Side-chain changes in a minibinder against ribonuclease VapC

Target, ribonuclease VapC from Actinomycetota: MIVVDASAIANMLVYADGRGRKARAIMGRDTEWAAPEHWKAEVFSVLRGLVLGGKLTHDHGAGALSRIPRLGVDHVSLDPLLPRMWQLRSAVSGYHAAYVALAEARDLTLVTADARLARAAARYCRIELAS

Starting minibinder: SNKEEFNGLVDDLAITVIIFQKKLFKGKKKVTKAELKAKMEELIGENPPKMAALLSGFLDYVMKNADKSTDYITPKEFMDLLEAYLGLLQ

Predicted complex (target, then binder):
Amino acid sequence: MIVVDASAIANMLVYADGRGRKARAIMGRDTEWAAPEHWKAEVFSVLRGLVLGGKLTHDHGAGALSRIPRLGVDHVSLDPLLPRMWQLRSAVSGYHAAYVALAEARDLTLVTADARLARAAARYCRIELAS
Amino acid sequence: SNKEEFNGLVDDLAITVIIFQKKLFKGKKKVTKAELKAKMEELIGENPPKMAALLSGFLDYVMKNADKSTDYITPKEFMDLLEAYLGLLQ
């Protein structure tokens, strides 16, 4: 089992090139994926940013969004993660603290396409960079 | 356009195969090539003609290019073959 963040999921969904290939290859090594319960909203936010930033067409973004329910990601409640997320508040930003706390609590590798998150989280859990 | 439709089908192929492999390899480090083939044939039969054709081409590619020294295939090898096949479609 691996923890998958929104950047890795988004790259898997939207890129046919090396970014998508690397995300699919790394995530496909382990067929059981976990994420915090808000993960769909976070993937939505990544897709929205790519469309509004001109990096995806509106149709491509909508197509990627429609595939999210089919992925079969095991979502995890934030409730048991909140104390650790608070402890991490200065080291890991925003929604990322939930992914790090989950990976740490279950002794799982965190897969991310965000090199800054990978560097910030490396002291807390195993990281696989999918970029 | 036909190009946009084909690109959409290729994106759908990649996701369809990823979801398939998650189910196929659930709780397993490897499966036999015979089990892979049988399950892929079921998947092909469940899909519309254009997707079924892409899935059939992928299955033929896997059966031709998988490591011949063993009767087994791993998730890593299966996904490596998917990426090679997607590269041929582009």

The structures and binding outcomes described here were all computed by a prediction model, and none was measured.

1. The first mutant carried L86→F in binder helix 4, where the leucine only grazed target R24. For predicted binding, the change was neutral, so the starting design remained the current lead. The phenylalanine also just brushed R24, which suggested that this position lay too near the edge of the interface for a larger hydrophobic group to matter.

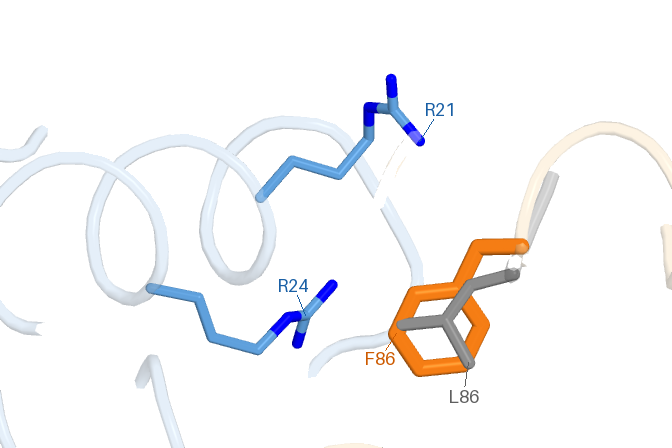
Binder L86→F beside target R21 and R24, with the old side chain in gray, the new one in orange and target residues in blue. Each close-up shows one of several predicted models, with close polar atoms joined by dashes; some don't hold up in repeat predictions, and the text doesn't count them.

2. Q90→N shortened the binder's last residue, a loop glutamine in faint contact with target A16. By the model's reckoning, this mutant was about as good a binder as the current lead, which stayed. The asparagine had no steady partner on the target, so the original contact was probably worth little.

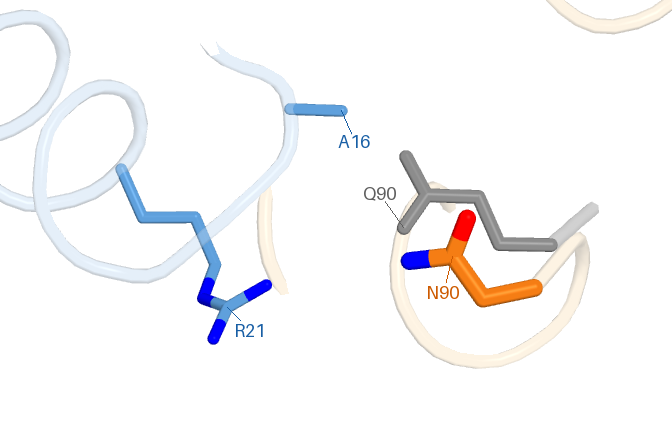
Binder Q90→N, shown with target A16 and R21.

3. I19→W put a tryptophan into binder helix 1, replacing an isoleucine that rested against target R70. Predicted binding worsened, and the change was dropped. The model could not place this mutant confidently, leaving no new contacts to interpret. The indole ring may have been too bulky for a space that suited a compact, branched side chain.

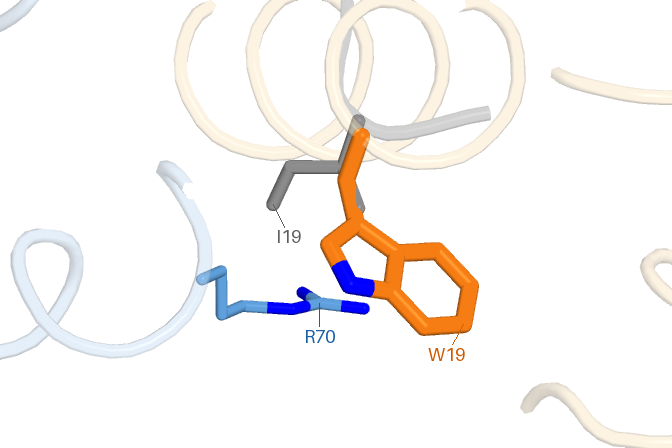
Binder I19→W next to target R70.

4. D11→Y and I15→E came together in binder helix 1. The aspartate had lightly touched target H60 and R67, while the isoleucine had packed against target L13 and R67. The computed binding outlook was strongly negative, and neither change was kept. No reliable pose emerged. Putting a charge against the hydrophobic L13 was a plausible cause, but the tyrosine could also have contributed.

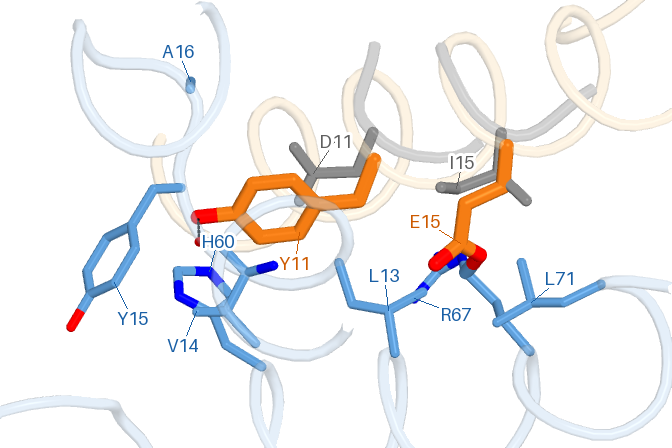
Binder D11→Y and I15→E among target L13, V14, Y15, A16, H60, R67 and L71.

5. P75→R replaced a proline in binder helix 4 that skimmed target G28 and R29. The predicted effect on binding was neutral, and the current lead stood. The arginine hydrogen-bonded to the backbone of target R29 and lay against target T31. Losses elsewhere may have offset this: binder T16 gave up its hydrogen bond to target R70, and binder M79 came away from target R24.

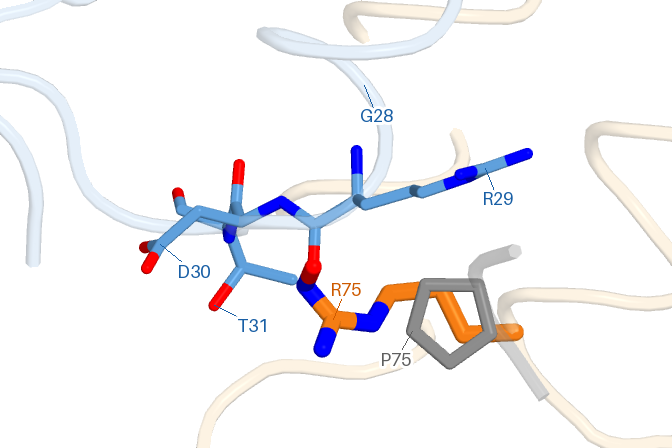
Binder P75→R with target G28, R29, D30 and T31.

6. This mutant combined I19→W, at the binder position resting on target R70, with G27→N, at a loop glycine that grazed target E32. The model rated it a far weaker binder than the current lead, and it was set aside. Its placement on the target was uncertain. Crowding by the tryptophan was again plausible, but the contacts did not explain why the pair fared worse than I19→W alone.

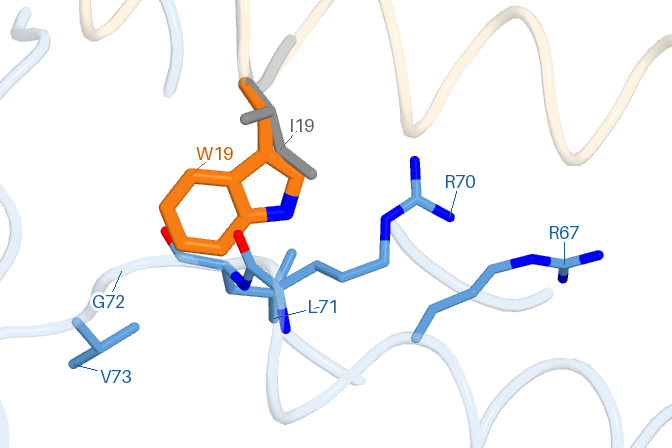
Binder I19→W, with the mutant laid onto the earlier design's pose, near target R67, R70, L71, G72 and V73.

7. P75→N exchanged the binder proline bordering target G28 and R29 for a small amide. Modelled binding held, and the proline stayed. The asparagine hydrogen-bonded to the backbone of target G28. Elsewhere, binder D11 bonded to the backbone of target A16, and binder A14 met target R24 as binder M79 left it. As with arginine here, the contacts seemed to be redistributed without net benefit.

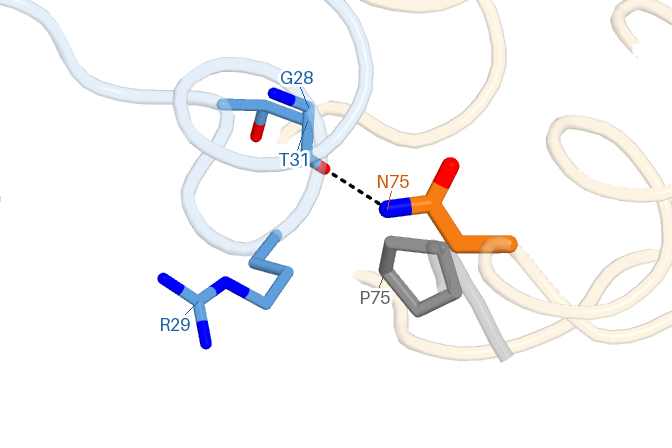
Binder P75→N beside target G28, R29 and T31.

8. Q21→H altered a glutamine in binder helix 1 that made marginal contact with target G28 and T31. The predicted outlook was neutral, so the change was not adopted. The histidine lay against G28 and hydrogen-bonded to its backbone. Such a bond may have added little because both partners could otherwise bond to water.

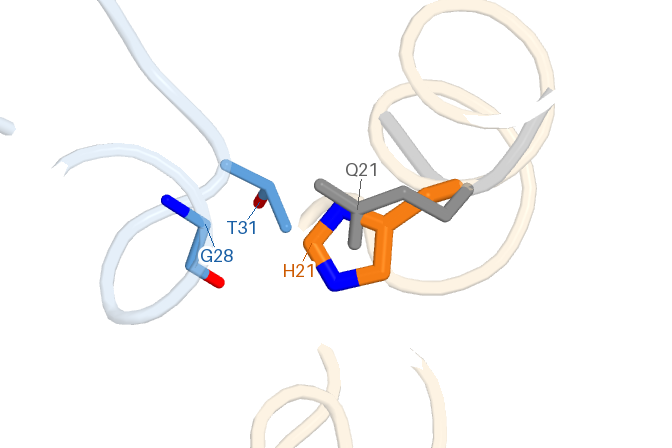
Binder Q21→H with target G28 and T31.

9. G27→I added a branched hydrophobic side chain to the binder loop, where glycine had only just reached target E32. The change was neutral for computed binding and was not carried forward. The isoleucine found no lasting target contact, so it presumably had nothing to bury itself against.

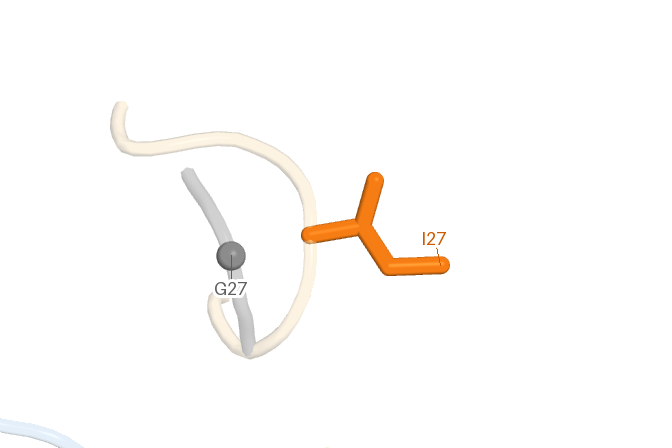
Binder G27→I, with no target residue close enough to be drawn.

10. K26→R and G27→Q changed neighbouring binder loop residues that had brushed target T31 and E32, respectively. In the model, this mutant bound about as well as the current lead, which was still the starting design. Both new side chains made only glancing contact with E32, consistent with a loop on the fringe of the site.

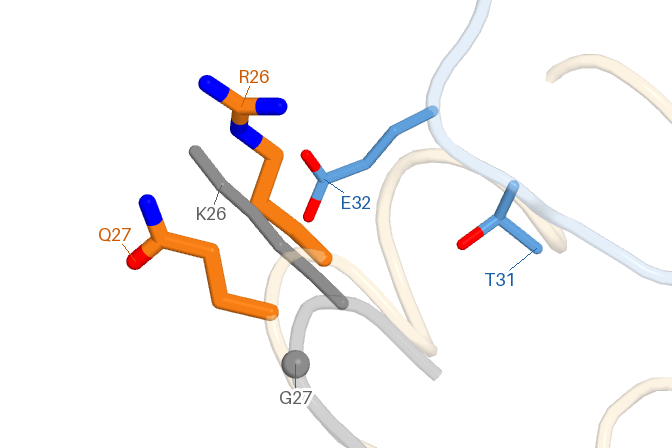
Binder K26→R and G27→Q near target T31 and E32.

11. K22→M replaced a lysine in binder helix 1 that hydrogen-bonded to the backbone of target T31 and packed against target T31 and W33. Predicted binding improved greatly, and this mutant became the current lead. The methionine kept both packing partners and added target G72. The pose also shifted: binder D11 gained packing and a salt bridge with target R24, and binder I18 traded target M12 for G28, while binder T16 and M79 lost their links to target R70 and R24, respectively. Methionine offers a similar reach to lysine without a charge to bury, which probably suited the surface around the aromatic W33.

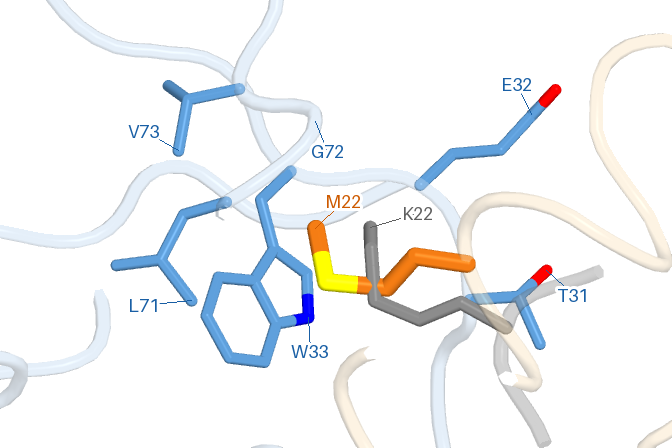
Binder K22→M among target T31, E32, W33, L71, G72 and V73.

12. M79→H was made in binder helix 4, where the methionine now rested on target G28. The change was beneficial for predicted binding and joined M22 in the current lead. The histidine hydrogen-bonded to the backbone at target A25 and G28 and packed against G28 and R29, while binder E83 settled onto A25. Glycine leaves a helix's backbone exposed, so a flat ring may have fitted there better than a flexible chain.

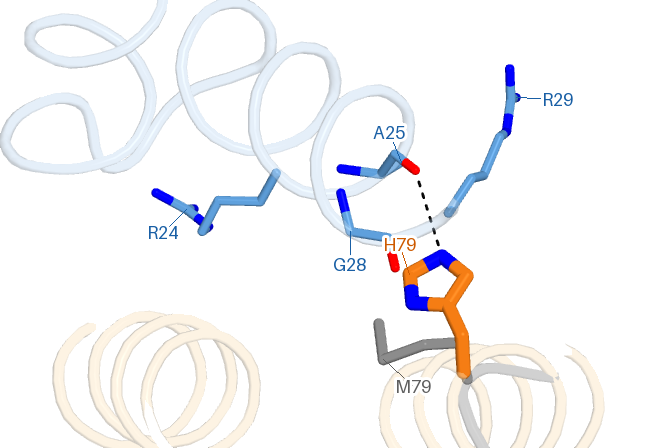
Binder M79→H beside target R24, A25, G28 and R29.

13. Q21→A trimmed a binder glutamine that, in the current lead, hydrogen-bonded to the backbone of target G28 and leaned on target T31. The model judged the mutant about as good a binder, and the glutamine was retained. The alanine scarcely reached T31, and binder P75 lost its packing there too. Those contacts therefore appeared dispensable.

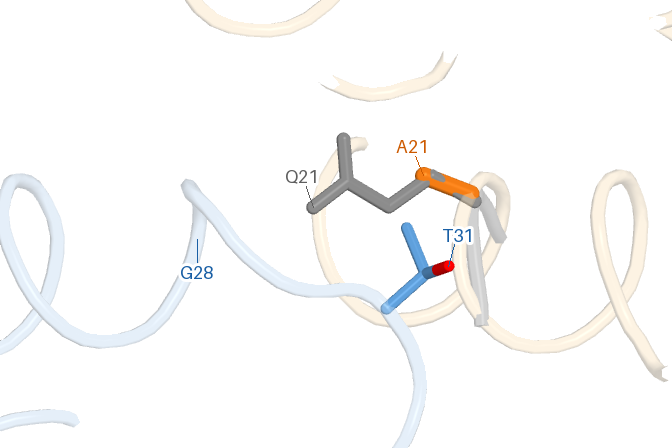
Binder Q21→A with target G28 and T31.

14. Q21→R put a longer, charged side chain in place of the same binder glutamine next to target G28 and T31. Computed binding worsened sharply, and the change was rejected. The arginine itself looked well connected, hydrogen-bonding to the backbone of target G28 and D30 and packing against G28 and T31. However, binder I18 lost target G28, and binder M22 lost target T31 and L71. Since alanine and, earlier, histidine were tolerated, the likely trouble was that arginine's length or charge disturbed its neighbours' packing.

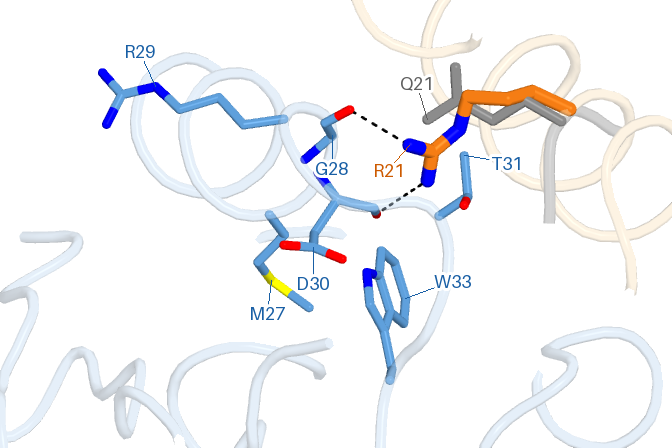
Binder Q21→R among target M27, G28, R29, D30, T31 and W33.

15. D11→P and I19→Q were paired in binder helix 1. The aspartate had packed against target A16 and R24 and formed salt bridges with target R21 and R24, while the isoleucine had nestled against target R67, R70 and L71. The predicted outlook was strongly negative, leaving the current lead in place. In a shifted pose, the proline touched target V14, and the glutamine lay against R70, hydrogen-bonding to its backbone and side chain. Binder V10, D12 and A14 gained packing, whereas binder I18, Q21 and M22 each lost some. Missing salt bridges, helix strain from proline or reduced hydrophobic contact could each have been responsible, and neither change was tested alone.

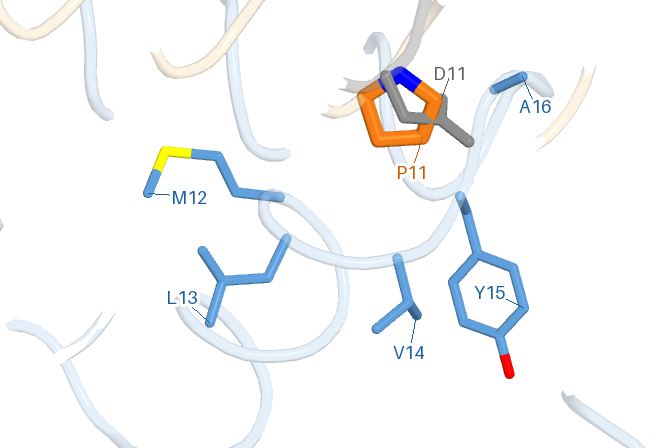
Binder D11→P, with the old binder laid onto the new pose, near target M12, L13, V14, Y15 and A16.

16. H79→F and E83→Q came together in binder helix 4. The histidine had bonded to the backbone of target A25 and G28 and packed against G28 and R29, and the glutamate had rested on A25. The pair was beneficial for predicted binding, and both changes were kept. The phenylalanine covered A25, G28 and R29, and the glutamine stayed on A25, although binder M22 lost target L71. The histidine's hydrogen bonds thus seemed unnecessary, fitting the idea that the ring mattered more. The gain could have come from better ring packing, from removing the charge at binder position 83, or from both.

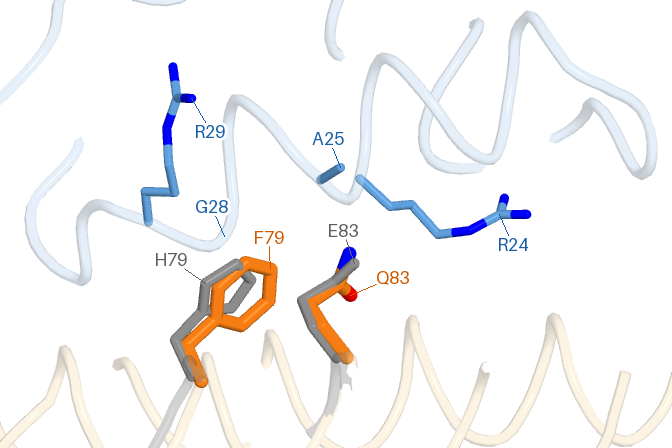
Binder H79→F and E83→Q beside target R24, A25, G28 and R29.

The best design overall carried K22→M, M79→F and E83→Q. It was predicted to bind far better than the start, with a confidently modelled interface.

Final minibinder: SNKEEFNGLVDDLAITVIIFQMKLFKGKKKVTKAELKAKMEELIGENPPKMAALLSGFLDYVMKNADKSTDYITPKEFFDLLQAYLGLLQ

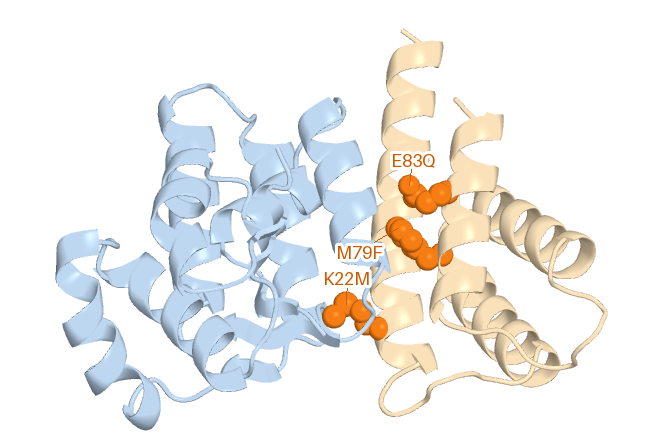
The whole final complex, with the target in pale blue, the binder in pale orange and the side chains that differ from the start as orange spheres.

Against this target, the predictions favored a hydrophobic strip along binder helix 1. In the final model, binder I15 packed against target L13 and R67, binder I18 against target R24, G28 and W33, and binder I19 against target R67, R70 and L71. The long stems of arginines can serve as packing surfaces, while their tips pair with acids, as target R24 and R67 did with binder D11 and D12. The clearest single preference was for uncharged methionine over lysine at binder position 22, facing target T31, W33 and G72.

On binder helix 4, the predictions favored a ring at position 79 over target A25, G28 and R29, with the best result from phenylalanine accompanied by glutamine at 83. Binder Q21, F25 and P75 surrounded target T31, although neither the glutamine nor the proline seemed essential. The changes tried at binder positions 26, 27, 75, 86 and 90 offered no predicted gain.

The model disfavored tryptophan at binder position 19 and arginine at 21, as well as the double changes that replaced binder D11 while making I15 or I19 polar. Extra hydrogen bonds were a poor guide to predicted binding, and the favored designs kept the helix 1 isoleucines intact and placed uncharged side chains against the target stretch from A25 to W33.